Minibinder mutations against a Planctomycetota HEPN domain-containing protein

Target sequence: MNIRPEQHKLVKQWTEKAEEDFRTAGYLLVLKEDWPLNPVCFHSQQCVEKYIKALLVYCSIQFPKSHDVVELLNLVPENYRPDLSIYDLATINRFAVETRYPGEWEIVTRQEAEESTRIAGEVCQKIRQLLDKDVLDR

Starting minibinder, 77 residues: MSYEKVLKLLEELYEETGSEIFKIAVKLFKKDPDGDLTEEERREFIKEQVDPDDDDYEEIVEDALFTFSFFKSALNQ

Co-folded model of the target and the binder:
Amino acid sequence: MNIRPEQHKLVKQWTEKAEEDFRTAGYLLVLKEDWPLNPVCFHSQQCVEKYIKALLVYCSIQFPKSHDVVELLNLVPENYRPDLSIYDLATINRFAVETRYPGEWEIVTRQEAEESTRIAGEVCQKIRQLLDKDVLDR
Amino acid sequence: MSYEKVLKLLEELYEETGSEIFKIAVKLFKKDPDGDLTEEERREFIKEQVDPDDDDYEEIVEDALFTFSFFKSALNQ
């Protein structure tokens, strides 16, 4: 797919911000202190959301202000849609709302945090494979 | 969790990730160490730290506010 220079720049910006979230989740996950693990899941969800938004920009698809990664993925044209597990997306989607609003936060287990980062890593890998070397490797 | 420990973690997150959200959160903690500002006053302070021409200006403002609120609640634990 040929994209305009300004789209190319915007796709890189979205993926760079998603990678910031991925690094944040990874850093918080391996802390040895008794931090709540909610931010690991929040940043994992943000990584997924931003990678899907990068893909939507790459496809020239406008998208709503939404944190629902299933809704966003459904906007991606079929021939560019990554093969992601519906169960994984539902898992990460759980953190789109609850972790954003204090007072509604639930206890997050280490297993849930580890699963969230695994999902984010898989999404990063699969979407980068779709975005072509010309957008990301240059 | 102590104020100094929260600030140190936020500074480490900025260094490790490059995300301005954590730098802004540190500034807000230093501006309002006792938590006396209202949410709207905090939002206005955060807006002063963000380039309004940034494509995701509103998202940065909301994420910084969320980050502050999360780590502020950790101080009581």

In the starting model, binder helix 1 lies along target R23, T24, Y27, L28, L31 and W35. Binder helix 4 faces target W35, P36, P39, F42, K65, R100 and W105, and the loop before it reaches target L10 and K17. All structures and binding changes here are computed, with each variant judged by its modelled interface and none measured. Mutations always name binder residues, and the baseline is the best design so far.

1. F66Q scores level with the baseline, the starting design, and is not kept. In helix 4, F66 rests against target F42, R100 and W105. Glutamine retains F42 and hydrogen bonds to the target's T99 backbone, while binder D56 loses its salt bridge to target K17. The aromatic ring appears dispensable.

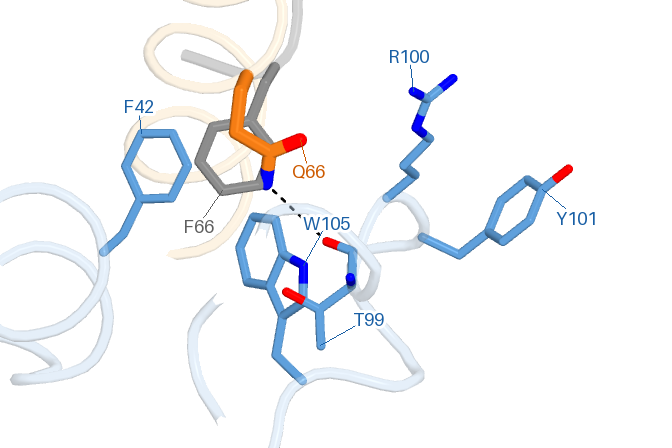
F66Q beside target F42, T99, R100 and W105, with the old side chain gray, the new one orange and target residues blue. Here and below, any dashes link polar atoms that lie close in one sampled model; a bond that most other predictions lack is treated as absent in the text.

2. T17D with S19Y is predicted to destabilize the complex severely, and both are dropped. T17 in helix 1 touches target R23 and T24 and makes a backbone hydrogen bond to R23, while loop residue S19 meets target E20. The mutant cannot be placed reliably, so it is unclear whether the added charge, the added bulk or both are responsible.

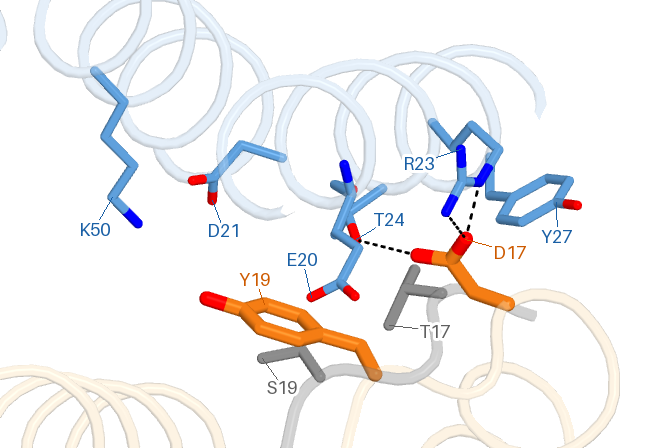
T17D and S19Y with target E20, D21, R23 and T24.

3. L9F with S73V underperforms in silico and is set aside. L9 in helix 1 sits among target L28, L31 and W35, and phenylalanine adds Y27. In helix 4, position 73 goes from grazing target W105 to grazing P102. Binder S19 also loses target E20. The larger ring may shift helix 1, but neither mutation is tested alone.

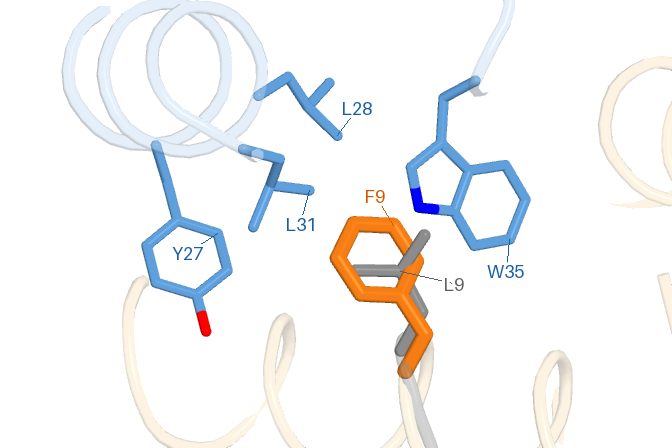
L9F among target Y27, L28, L31 and W35.

4. K5R leaves the predicted stability essentially unchanged, so lysine stays. Both side chains form a salt bridge from helix 1 to target E33, suggesting that either positive group serves.

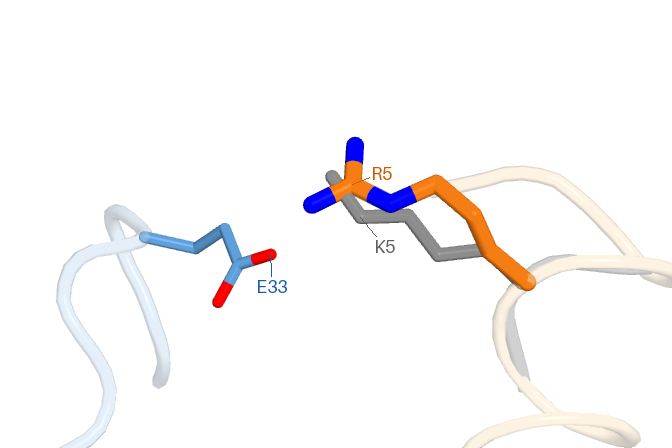
K5R next to target E33.

5. I60D with F66T scores above the baseline and replaces it. Both lie in helix 4. I60 only brushes target K17, whereas aspartate forms a salt bridge with it. T66 keeps target F42 but gives up R100 and W105, while binder F70 gains F42 and binder S73 settles against W105. Since F66Q was neutral, the new charge pair is a plausible source of the gain, although the smaller threonine may also let the helix sit closer.

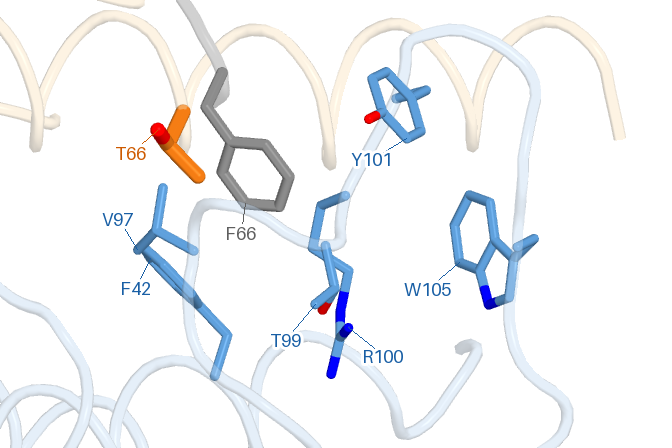
F66T near target F42, R100 and W105.

6. E12F with L13F gives a large predicted loss and is discarded. In helix 1, E12 hydrogen bonds to target Y27, and L13 nestles against Y27 and L28. The model finds no dependable arrangement for the mutant. Adjacent rings could crowd this patch, and phenylalanine cannot supply the hydrogen bond, but these remain inferences.

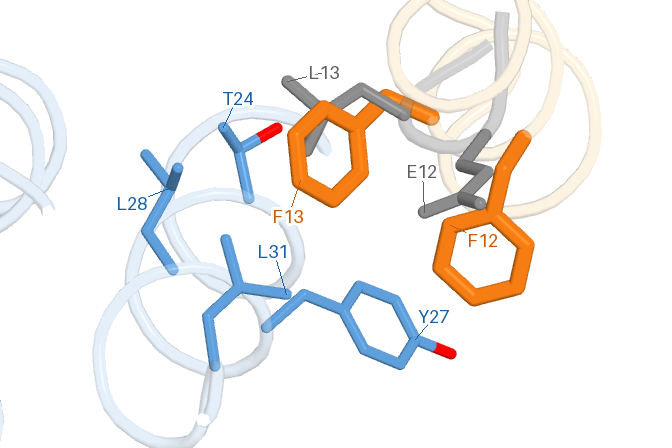
E12F and L13F with target T24, Y27, L28 and L31.

7. D55I is predicted to stabilize the complex greatly and enters the baseline. In the loop before helix 4, D55 touches target L10. Isoleucine lies against target Q13, W14 and K17, while binder E12 loses some contact with target Y27. The tryptophan ring and the aliphatic parts of its neighbours likely suit a hydrophobic side chain better than a carboxylate, which is costly to take out of water. This single mutation accounts for the gain.

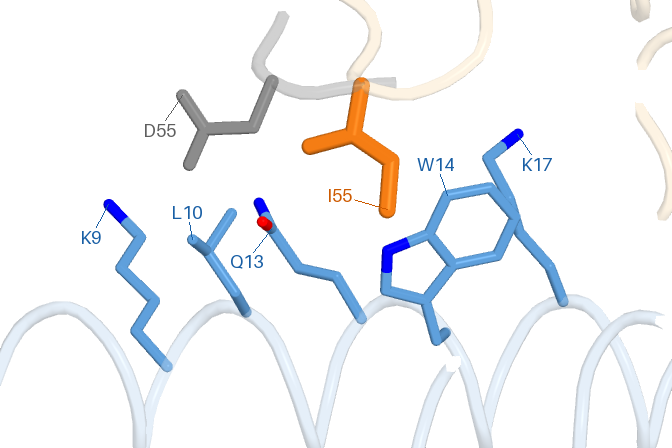
D55I against target L10, Q13, W14 and K17.

8. S19H with F22H outperforms the baseline in silico, and both are carried forward. Loop residue H19 keeps serine's contact with target E20 and adds a hydrogen bond to D21. In helix 2, H22 touches target T24 as phenylalanine did. Binder M1 gains target D34 and binder K5 and V6 gain W35, although binder D63 loses a salt bridge to target K50. A hydrogen bond donor plausibly suits the acidic patch, but the credit belongs to the pair.

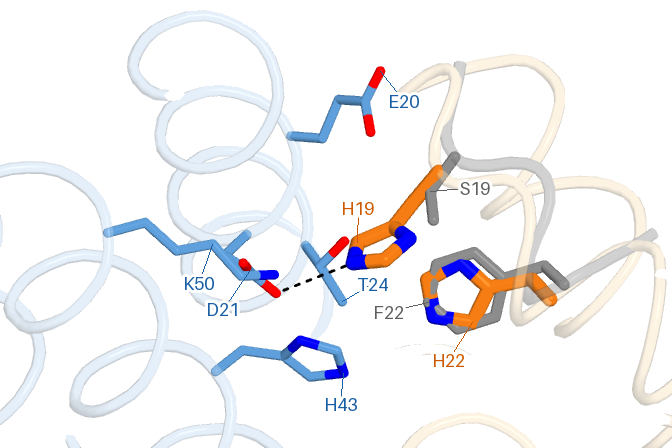
S19H and F22H near target E20, D21 and T24.

9. I55F scores on a par with the baseline, and isoleucine remains. Both loop side chains contact target L10, Q13, W14 and K17. The patch seems to reward hydrophobic character, with nothing further gained from a ring.

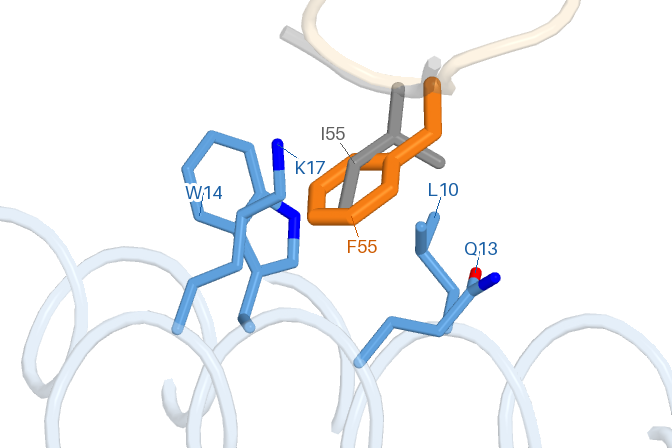
I55F beside target L10, Q13, W14 and K17.

10. E59H with F71V falls far below the baseline and is rejected. In helix 4, E59 hydrogen bonds to target H67. Histidine instead touches target W14, K50 and K53 and hydrogen bonds to E49 and K53. V71 still reaches target W35, with a smaller side chain, while binder M1, K5 and L9 lose target D34, W35 and Y27 respectively. Thinner cover around W35 may outweigh the new polar contacts, though the two effects cannot be separated.

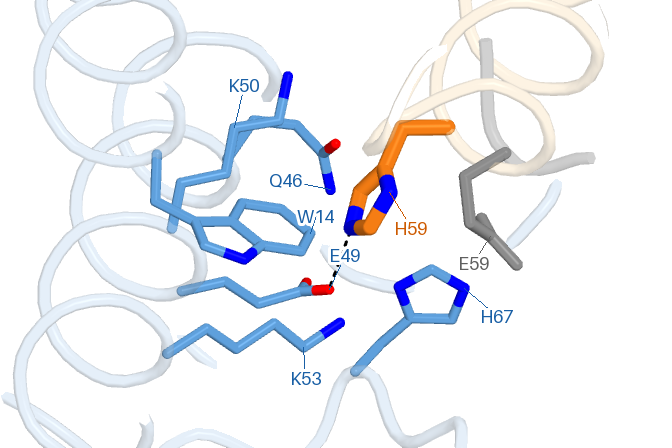
E59H among target W14, E49, K50, K53 and H67.

11. M1F with D56I is predicted to destabilize the complex, so neither is adopted. At the binder's N terminus, phenylalanine adds target E33 to methionine's contacts with D34 and W35. Loop residue D56 touches target W14, and isoleucine also reaches K17. Meanwhile binder I55 loses K17, and binder E59 trades its hydrogen bond to target H67 for a salt bridge to K53. I56 may compete with I55 for the same surface.

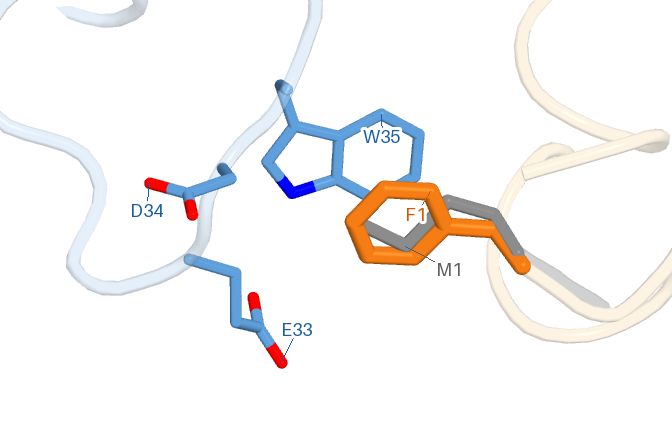
M1F near target E33, D34 and W35.

12. V6L with H19E underperforms by a wide margin in silico and is dropped. Position 6 in helix 1 touches target W35 either way, but binder K5 loses W35 and binder M1 loses target D34. E19 hydrogen bonds to target T24 in place of D21 and puts a negative charge close to D21. Repulsion is a likely contributor, though the larger leucine may share the blame.

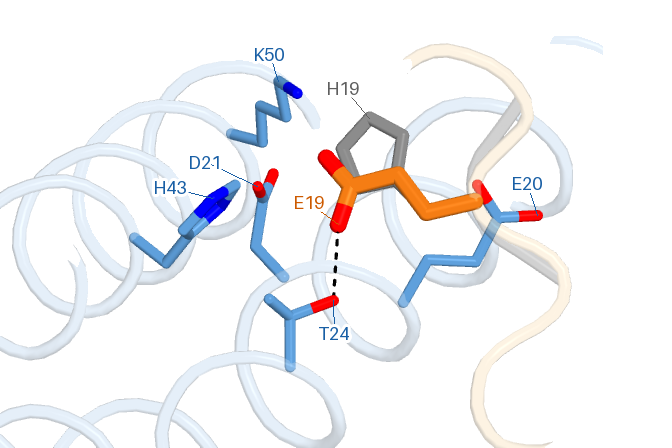
H19E with target E20, D21 and T24.

13. E16R is neutral in silico and is not retained. Both side chains lean from helix 1 onto target Y27. Tolerance of the charge reversal suggests that this contact depends mainly on the aliphatic stem.

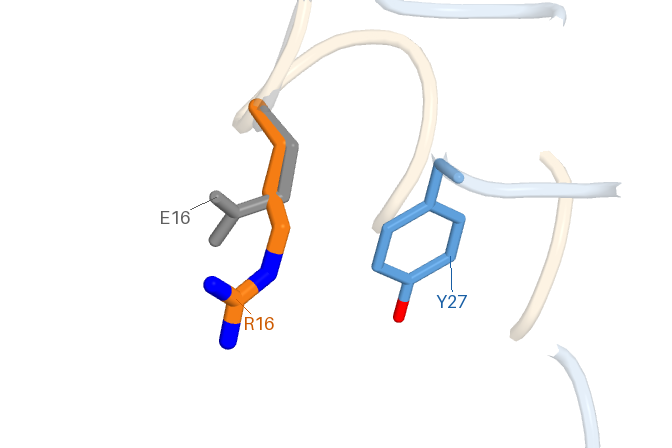
E16R alongside target Y27.

14. E58K brings no clear predicted gain or loss, and glutamate stays. The salt bridge from helix 4 to target K65 gives way to neighbouring positive charges. The contacts do not explain this tolerance, though flexible side chains screened by water could.

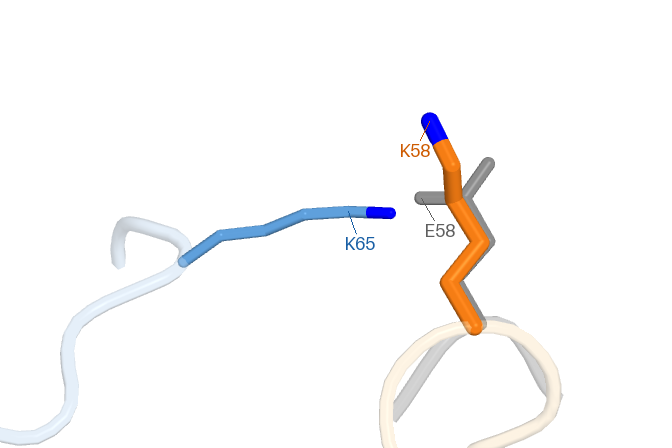
E58K near target K65.

15. E59D with T67I scores about the same as the baseline, which stands. In helix 4, D59 exchanges the hydrogen bond to target H67 for a salt bridge to K53, but approaches the like charge of E49. T67 scarcely reaches target H43, whereas isoleucine contacts both F42 and H43. Gains and costs may cancel.

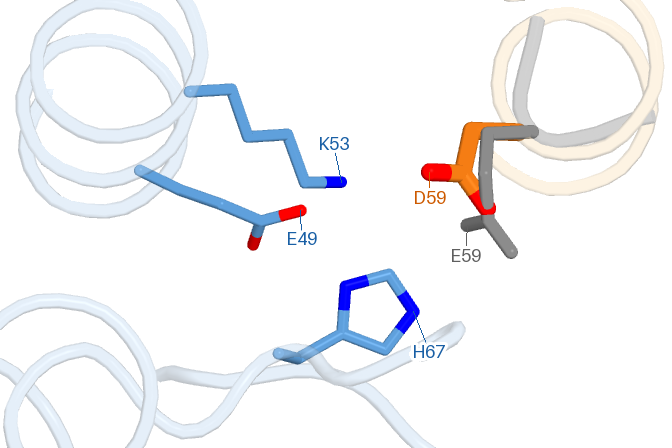
E59D among target E49, K53 and H67.

16. E58R with F71Q yields a predicted loss and is not carried forward. In helix 4, R58 replaces the salt bridge to target K65 with a like-charge approach. Q71 leaves target W35 and finds no stable partner, and binder K5 and A74 lose target W35 and P36 respectively. Because E58K was tolerated, removing the F71 ring is the likelier cause, consistent with the loss in the mutant containing F71V.

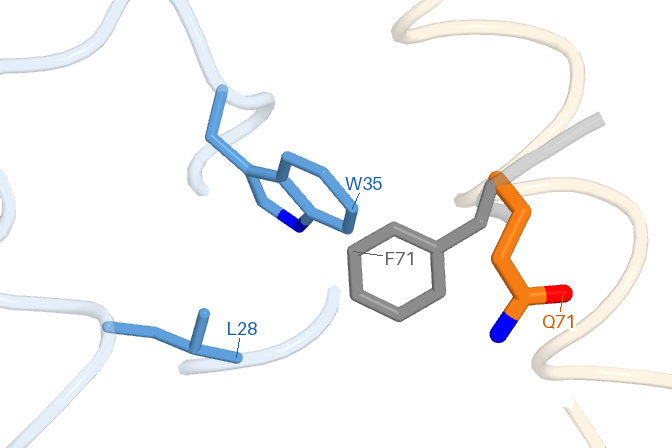
F71Q near target L28 and W35.

17. M1L with D63M matches the baseline in silico and is left out. The terminal leucine keeps target W35 but not D34. In helix 4, methionine extends aspartate's contact with target F42 to Q46 and V97, while binder A74 loses target W35. The broader contact at position 63 brings no net benefit in this pairing.

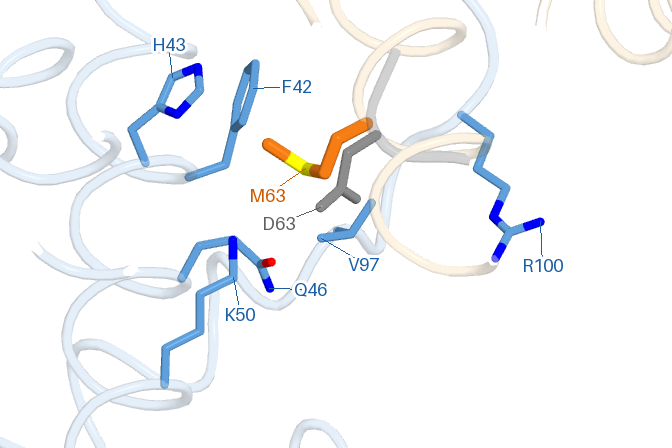
D63M beside target F42, Q46 and V97.

18. D56E with A74K is predicted to destabilize the complex strongly, and the baseline is kept. Loop residue E56 retains target W14 and forms a salt bridge to K50, but comes close to the acidic E49. In helix 4, A74 fits against target W35 and P36, whereas lysine holds only P36. Binder L9 and T66 lose target Y27 and F42 respectively. Either the longer acid or a bulky charge beside W35 could unsettle the fit.

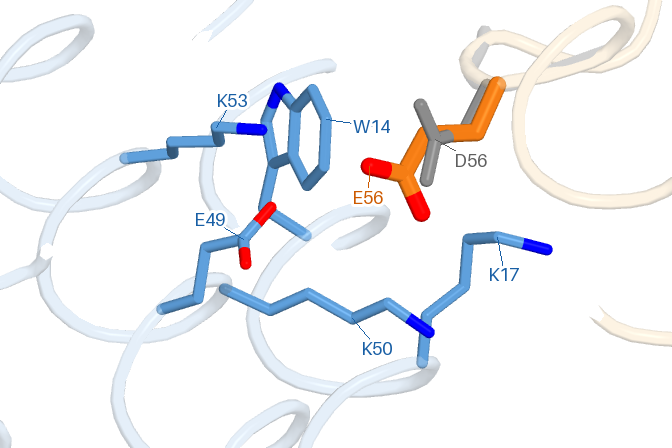
D56E with target W14, E49 and K50.

The best design carries S19H, F22H, D55I, I60D and F66T. It scores far above the start, with a confidently modelled interface.

Final sequence: MSYEKVLKLLEELYEETGHEIHKIAVKLFKKDPDGDLTEEERREFIKEQVDPDDIDYEEDVEDALTTFSFFKSALNQ

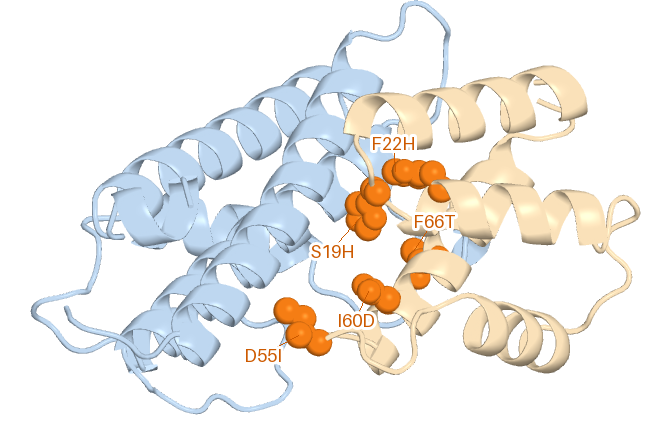
The final complex, with the target pale blue, the binder pale orange and side chains that differ from the start as orange spheres.

The predictions most clearly favor a hydrophobic residue at binder position 55, isoleucine or phenylalanine, against target L10, Q13, W14 and K17. Nearby, they favor an acid at binder position 60 to pair with target K17. At the target's acidic E20 and D21, they favor binder H19 as a hydrogen bond donor, accompanied by H22 against target T24. Both of these polar preferences come from paired mutations.

The modelled interface also rests on binder L9, E12 and L13 around target Y27, binder T17 at target R23, binder T66 and F70 at target F42, and binder V6, F71 and A74 around target W35. The predictions favor keeping the ring at 71, the small side chain at 74 and aspartate at 56. They disfavor added bulk at 6, 9, 12 and 13, an acid at 17, and glutamate or tyrosine at 19, although each was tested alongside another mutation. Arginine at 5 and charge reversals at 16 and 58 make little predicted difference, and extra contacts alone do not reliably improve a design.